Interviewer: The target is an Hsp20/alpha crystallin family protein from Aneurinibacillus: MGSKHTSNQGSENFSNIDTIHIKQKGNELIIQMRIGYSRKNIRVEISNDSLSIIAATIPENIIKSITLPQNAVIEKARANYRDNVLTVLVPLRALEGMRMHIWHKPRIIPIE

The starting nanobody, numbered sequentially along its chain, is: EVQLVESGGGLVQAGGSLRLSCVASGINIRNPFMAWYRQPPGNERDWVATIVQEYISYADSVKGRFTVSRDNAKNTLYLQMNSLEPEDTATYYCWDINNQIWGQGTLVTVSS

Co-folded model of the target and the binder:
């Protein structure tokens, strides 16, 4: 992987659409973004229809909100944060045989 | 029934351009959850680009050369490919993440 580590201070690069990468690998949706906050100041919330990245500062601010596909397995979503890159992995279930999955409130994803 | 039909592939000289089309039926692409992939001869499918809502993401190998766009009236997703290189030779597929549907693919051959 040829990506170079870059120091990102978080002031200029947050609004560029090219800073968010969303792809599917196998049965997982992979969402990556560069964030200029320390890990302790980031909260990731997931619900049946959305992923929210929140600056857990005072006051709180929603950094990004991303719509999720209906077949997202939100209870198994996971996140890690390294070198100012937040990576959220959201498993997808096959539509065949899928039962309605209802999640009544947002779930906070631990950032590893 | 959801179907995706790619077209626009062909033989092109290195440095040239092609525009691929993916015509969707059975779904509305106004709020897309779609991607472009490619499969080089003898290799696995590689991610090329994703469009989710207003977010468009590109693989590093194509960033700056390929552009995703859409025409809602024609229910069509496009991949504009500029500055083509022999390494871009592949069958190109569009993919609908929500319905987990592939198109049949369109072959792009870039000669040196």
């Amino acid at each position: 992987m040829g990506s170079k580590h870059t120091s990102n201070q978080g002031s200029e690069n947050f609004s560029n659409i090219d800073t968010i990468h969303i792809k599917q690998k196998g049965n997982e949706l992979i969402i990556q973004m560069r964030i200029g906050y320390s890990r302790k100041n980031i909260r990731v919330e997931i619900s049946n229809d959305s992923l929210s990245i929140i600056a857990a500062t005072i006051p709180e601010n929603i950094i990004k909100s991303i719509t999720l596909p209906q077949n997202a397995v939100i209870e198994k979503a996971r996140a890690n944060y390294r070198d100012n890159v937040l990576t959220v992995l959201v498993p997808l279930r096959a539509l065949e045989g899928m039962r309605m999955h209802i999640w009544h409130k947002p779930r906070i994803i631990p950032i590893e | 029934e959801v179907q995706l039909v790619e077209s626009g592939g062909g033989l092109v000289q290195a440095g040239g351009s092609l525009r691929l089309s993916c015509v969707a039926s059975g779904i509305n692409i106004r709020n897309p959850f779609m991607a472009w992939y490619r499969q080089p001869p003898g290799n696995e499918r590689d991610w090329v680009a994703t469009i989710v809502q207003e977010y468009i993401s590109y693989a590093d190998s194509v960033k700056g050369r390929f552009t995703v766009s859409r025409d809602n009236a024609k229910n069509t997703l496009y991949l504009q490919m500029n500055s083509l290189e022999p390494e871009d030779t592949a069958t190109y597929y569009c993919w609908d993440i929500n319905n987990q549907i592939w198109g049949q693919g369109t072959l792009v051959t870039v000669s040196s």

Designer: Every structure and outcome here is computed, and none comes from a binding measurement.

Interviewer: What does T50N do in the nanobody's CDR2?

Designer: It is predicted to weaken binding. Asparagine trades threonine's branched side chain for a more polar amide, but neither design has a reliable placement on the target, so contacts cannot explain the drop. The starting sequence remains our template.

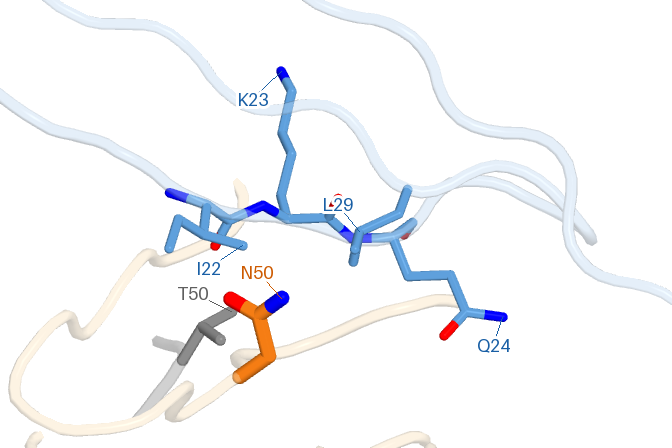
T50N near target I22, K23, Q24 and L29, with the old side chain gray, the new one orange and target residues blue. These views use one predicted model apiece and draw its polar contacts as dashes; some don't hold up in repeat predictions, and the text doesn't count them.

Interviewer: And Y55Q+S57A+Y58R, all in CDR2?

Designer: Computed binding goes down. This removes two aromatic rings and adds a positive charge. The binding position is still uncertain, and no single mutation can be blamed.

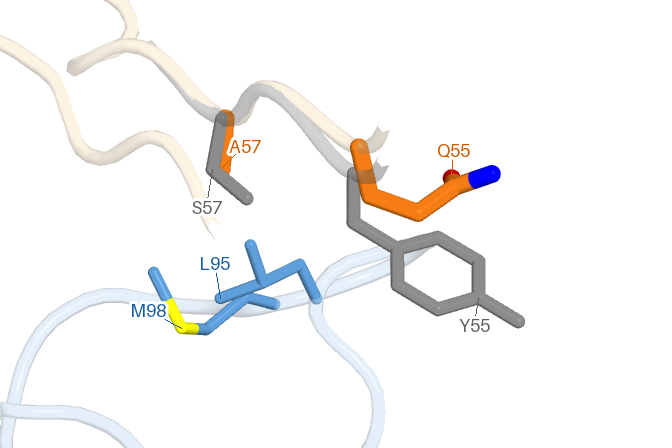
Y55Q and S57A near target L95 and M98, with the old binder laid onto the new pose.

Interviewer: What about Y55N?

Designer: That variant is predicted to bind worse. A small amide offers less nonpolar surface than tyrosine, which may matter, though there are no dependable contacts to compare.

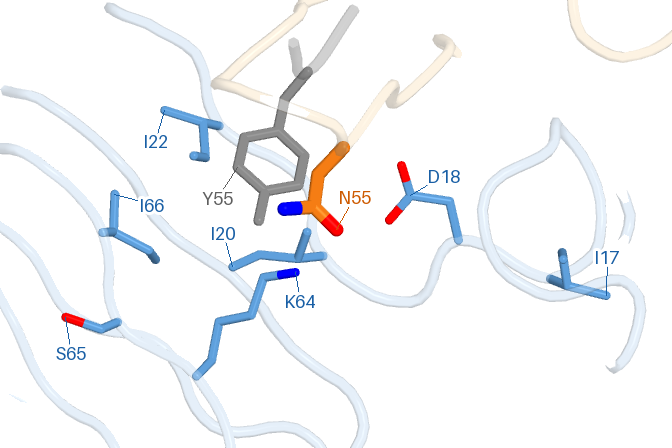
Y55N with target I20, I22, K64, S65 and I66.

Interviewer: How does N99S fare in CDR3?

Designer: Predicted affinity falls. Serine is smaller and still polar, but with neither version convincingly placed, the cause is unclear.

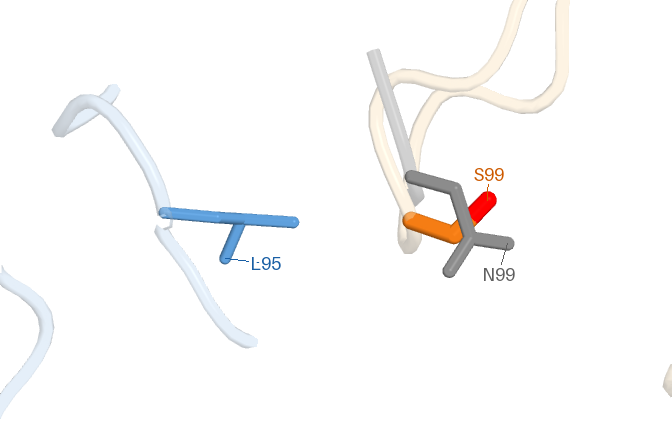
N99S beside target L95.

Interviewer: And Y55Q by itself?

Designer: It is expected to hurt. The placement stays unresolved, but both amides do worse than tyrosine, suggesting that its ring contributes something.

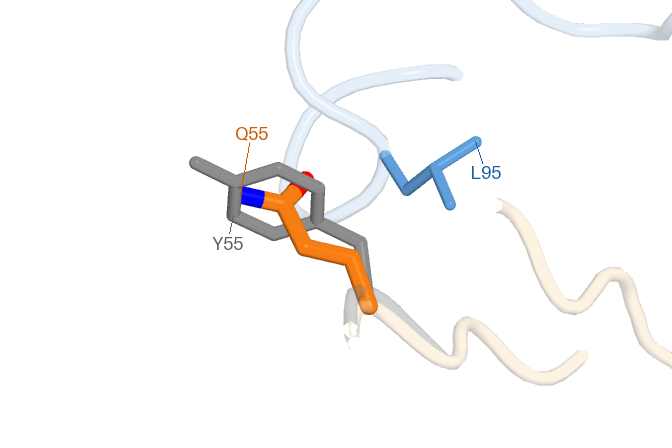
Y55Q near target L95, with the old binder laid onto the new pose.

Interviewer: What happens with S57G in CDR2?

Designer: It is predicted to strengthen binding, and the nanobody now has a credible position on the target. G57 only grazes target I22, so its own contact explains little. Glycine may free the backbone or make room for neighbors to settle. This variant becomes the template.

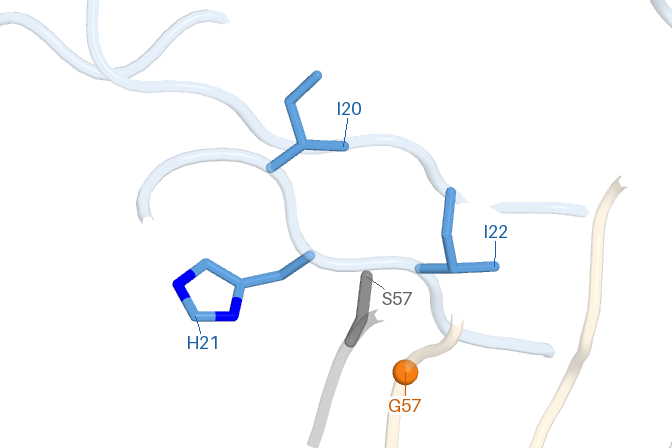
S57G beside target I20, H21 and I22.

Interviewer: On that template, what about F33Y+Y55E+N99V?

Designer: Computed binding goes down sharply. In the template, F33 in CDR1 rests against target T67, L68 and P69. Y55 lies against target I20, I22 and I66 and hydrogen bonds to K64, while N99 brushes target L95. The variant has no reliable placement. Putting charged glutamate among isoleucines is a plausible cost, but the three effects cannot be separated.

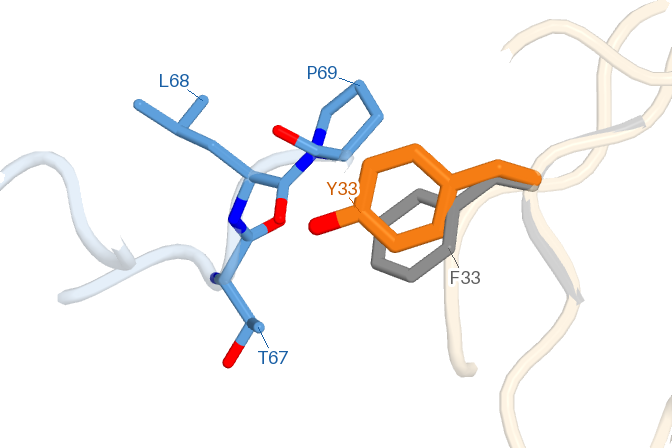
F33Y with target T67, L68 and P69, the variant laid onto the template's pose.

Interviewer: And Q100Y in CDR3?

Designer: It is predicted to bind much worse. Q100 sits against target A94 and L95, and with tyrosine the complex becomes uncertain. A rigid ring may fit poorly where flexible glutamine can adapt.

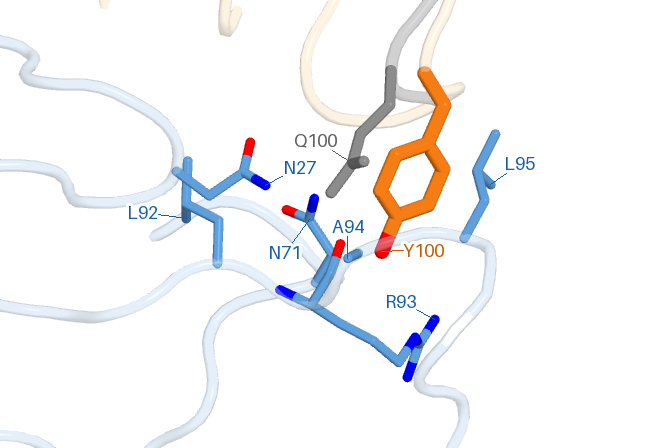
Q100Y near target L92, R93, A94 and L95, the variant laid onto the template's pose.

Interviewer: What does F33W+T50N+I97F give, with a mutation in each CDR?

Designer: Predicted affinity rises greatly, and the nanobody shifts on the target. W33 keeps phenylalanine's contacts with target T67, L68 and P69, adds I22, L29 and I66, and hydrogen bonds to the T67 backbone. Tryptophan suits this spot, with a broad ring for nonpolar side chains and an NH for a backbone carbonyl.

N50 stays against target I22, but exchanges threonine's hydrogen bond to target Q24 for bonds to the backbone of I20 and I22. In CDR3, I97 touched target P69 and L92, and its backbone bonded to N71. F97 instead lies against target I22, K23, Q24 and L29.

The framework also gains contacts: Y37 bonds to the target's Q24 backbone, and W47 meets target H21 and bonds to the I22 backbone. Meanwhile V52 loses target L29, Y55 loses target I22, and N98 loosens from target P69.

No one mutation can take the credit. T50N alone was predicted to hurt the starting design, so its effect may depend on its neighbors. All three carry forward with G57 as the new template.

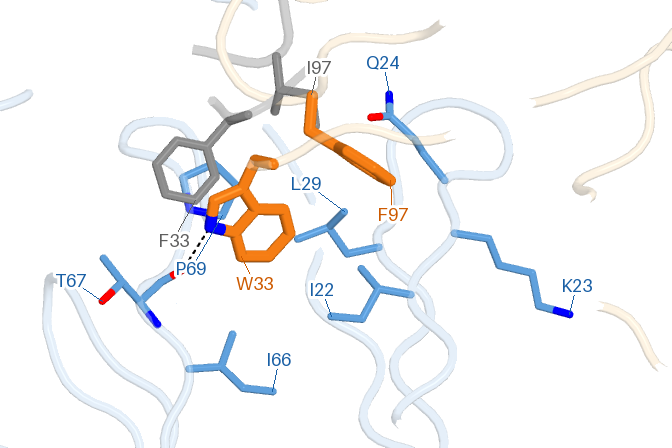
F33W and I97F with target I22, K23, Q24, L29, I66, T67 and P69.

Interviewer: What about N50F+Y55W+Y58H in CDR2?

Designer: This is predicted to weaken binding greatly, and no dependable placement survives. Phenylalanine cannot make N50's side-chain bonds to the target backbone. Tryptophan may disturb the fit of Y55, which now contacts target I20, K64 and I66 and bonds to the S65 backbone. Y58 only skims target H21. Any of the three could contribute.

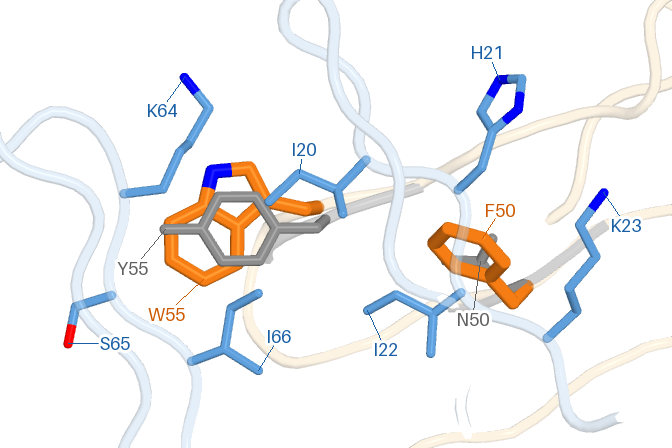
Y55W and N50F with target I20 to K23 and K64 to I66, the variant laid onto the template's pose.

Interviewer: And N31Q+Q53L+Q100K, across the three CDRs?

Designer: It is expected to hurt badly, leaving the complex unresolved. N31 has no consistent target contact. Q53, however, bonds to the backbone of target S65 and T67 and leans on I66, and leucine has no polar group for those bonds. Q100 now bonds to target Q24 and touches L95, an arrangement lysine may not preserve. Their separate costs are unknown.

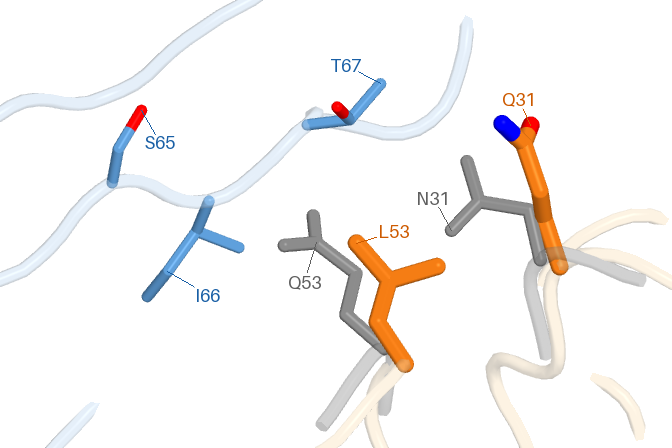
Q53L and N31Q with target S65, I66 and T67, the variant laid onto the template's pose.

Interviewer: How does I56Q+Y58N+N98G do?

Designer: Predicted affinity falls steeply, and the placement becomes unreliable. The original contacts are all faint: I56 with target T19 and I20, Y58 with target H21, and N98 with target P69 and L95. They don't explain such a loss. These residues may support the shapes of CDR2 and CDR3.

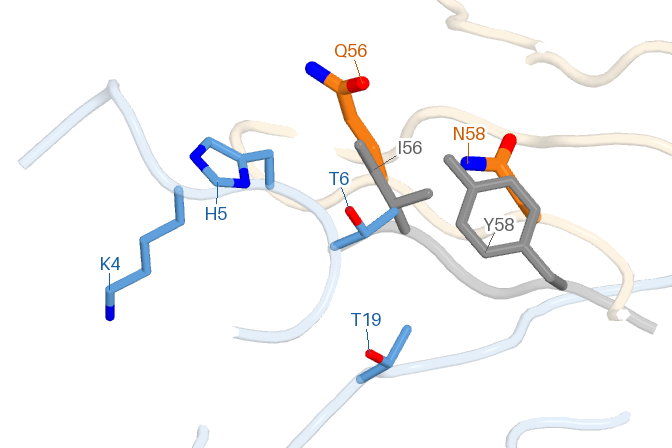
I56Q and Y58N with target K4, H5, T6 and T19.

Interviewer: What about V52M in CDR2?

Designer: That variant is predicted to bind far worse. V52 nestles against target I22, and methionine yields no trustworthy complex. Both are nonpolar, so shape is the likely issue: a longer chain may crowd a spot shared with W33, N50 and F97.

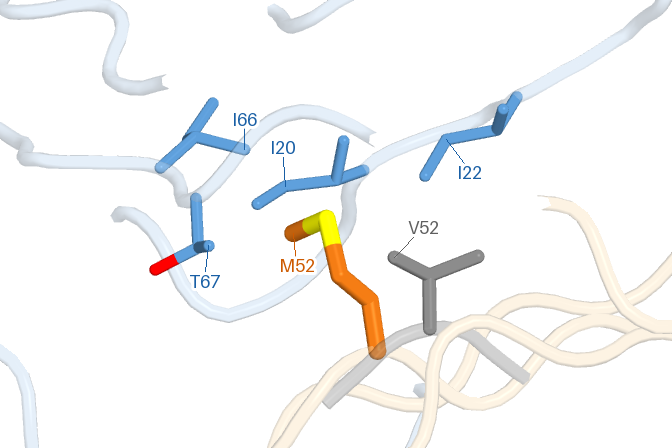
V52M with target I20, I22, I66 and T67.

Interviewer: And Q53D next door?

Designer: Computed binding drops sharply, with no secure position on the target. Aspartate is shorter, negatively charged and normally unable to donate a hydrogen bond. It probably cannot reproduce glutamine's bonds to the target's S65 and T67 backbone.

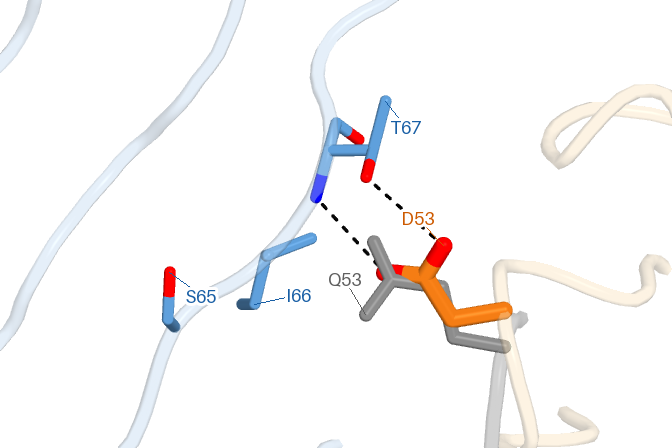
Q53D beside target S65, I66 and T67.

Interviewer: What happens with N31S+Q53A+I56T?

Designer: It is predicted to weaken binding severely, and the placement is again in doubt. N31 and I56 make little or no target contact, while alanine removes Q53's amide. That fits a need for glutamine's hydrogen bonds, although this variant doesn't isolate it.

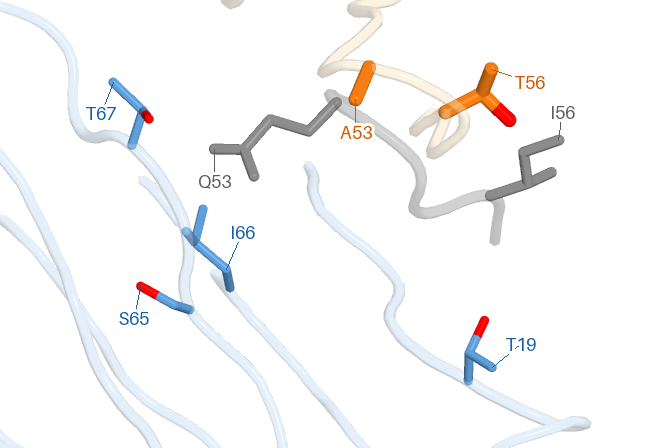
Q53A and I56T with target T19, S65, I66 and T67.

Interviewer: And I56F+Y58V+F97L?

Designer: Predicted affinity falls a long way, and no convincing complex forms. Leucine may cover target I22, K23, Q24 and L29 less well than F97's flat ring. The two CDR2 mutations, at the interface's edge, could also contribute.

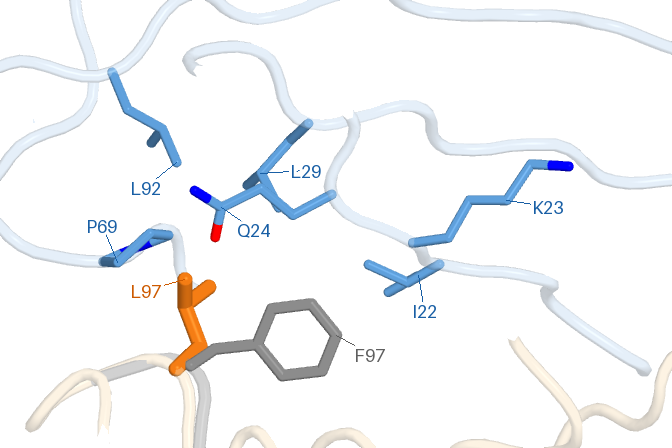
F97L with target I22, K23, Q24, L29, P69 and L92.

Interviewer: What does Y55F do?

Designer: It is expected to hurt greatly. Only a hydroxyl is removed, yet the placement becomes uncertain. Phenylalanine keeps a ring for target I20, K64 and I66, but cannot make the bond to the S65 backbone. Together with the earlier amide variants, this suggests that both ring and hydroxyl matter.

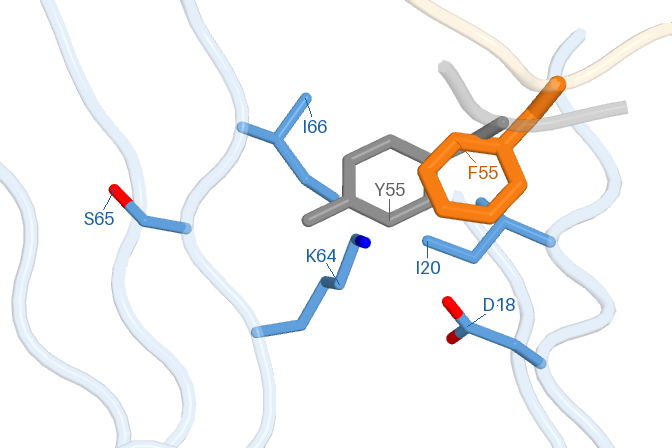
Y55F with target D18, I20, K64, S65 and I66.

Interviewer: And N50W?

Designer: Computed binding goes far down, with no reliable placement. N50's compact amide bonds to the backbone of target I20 and I22. Tryptophan is probably too bulky there, and its single NH is a poor substitute for a group that both donates and accepts.

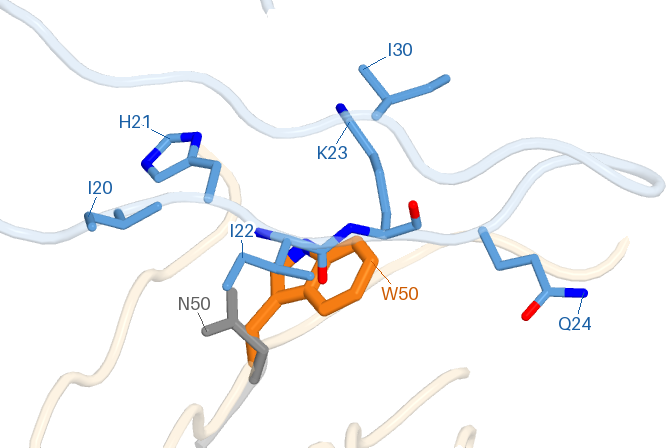
N50W with target I20 to Q24, the variant laid onto the template's pose.

Interviewer: Which design comes out best overall?

Designer: The one carrying F33W+T50N+S57G+I97F. It is predicted to bind far better than the start, though its modelled interface is only moderately certain. Its sequence is: EVQLVESGGGLVQAGGSLRLSCVASGINIRNPWMAWYRQPPGNERDWVANIVQEYIGYADSVKGRFTVSRDNAKNTLYLQMNSLEPEDTATYYCWDFNNQIWGQGTLVTVSS

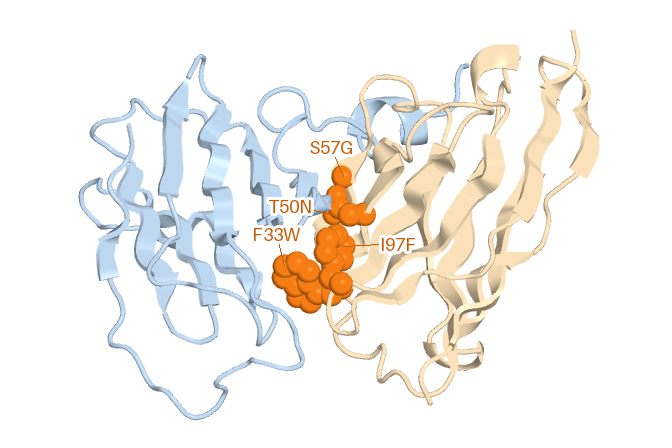
The whole final complex, with the target pale blue, the binder pale orange and side chains that differ from the start as orange spheres.

Interviewer: What does this target want from a binder?

Designer: The predictions favor covering the nonpolar patch around target I22, L29 and I66 while hydrogen bonding to the backbone along I20 to Q24 and S65 to T67. On the nanobody, that means aromatic rings at W33 and F97, compact valine at 52, neutral amides at N50 and Q53, and tyrosine with its hydroxyl at 55. Glycine at 57 seems to help the pieces settle. Framework Y37 and W47 add backbone bonds, while the nanobody's W95 and Q100 meet target Q24.

The predictions disfavor extra bulk at 50, 52 and 100, a short acid at 53, and losing the ring or hydroxyl at 55. Even lightly contacting positions such as 56 and 58 deserve caution, although they are only changed in combinations here.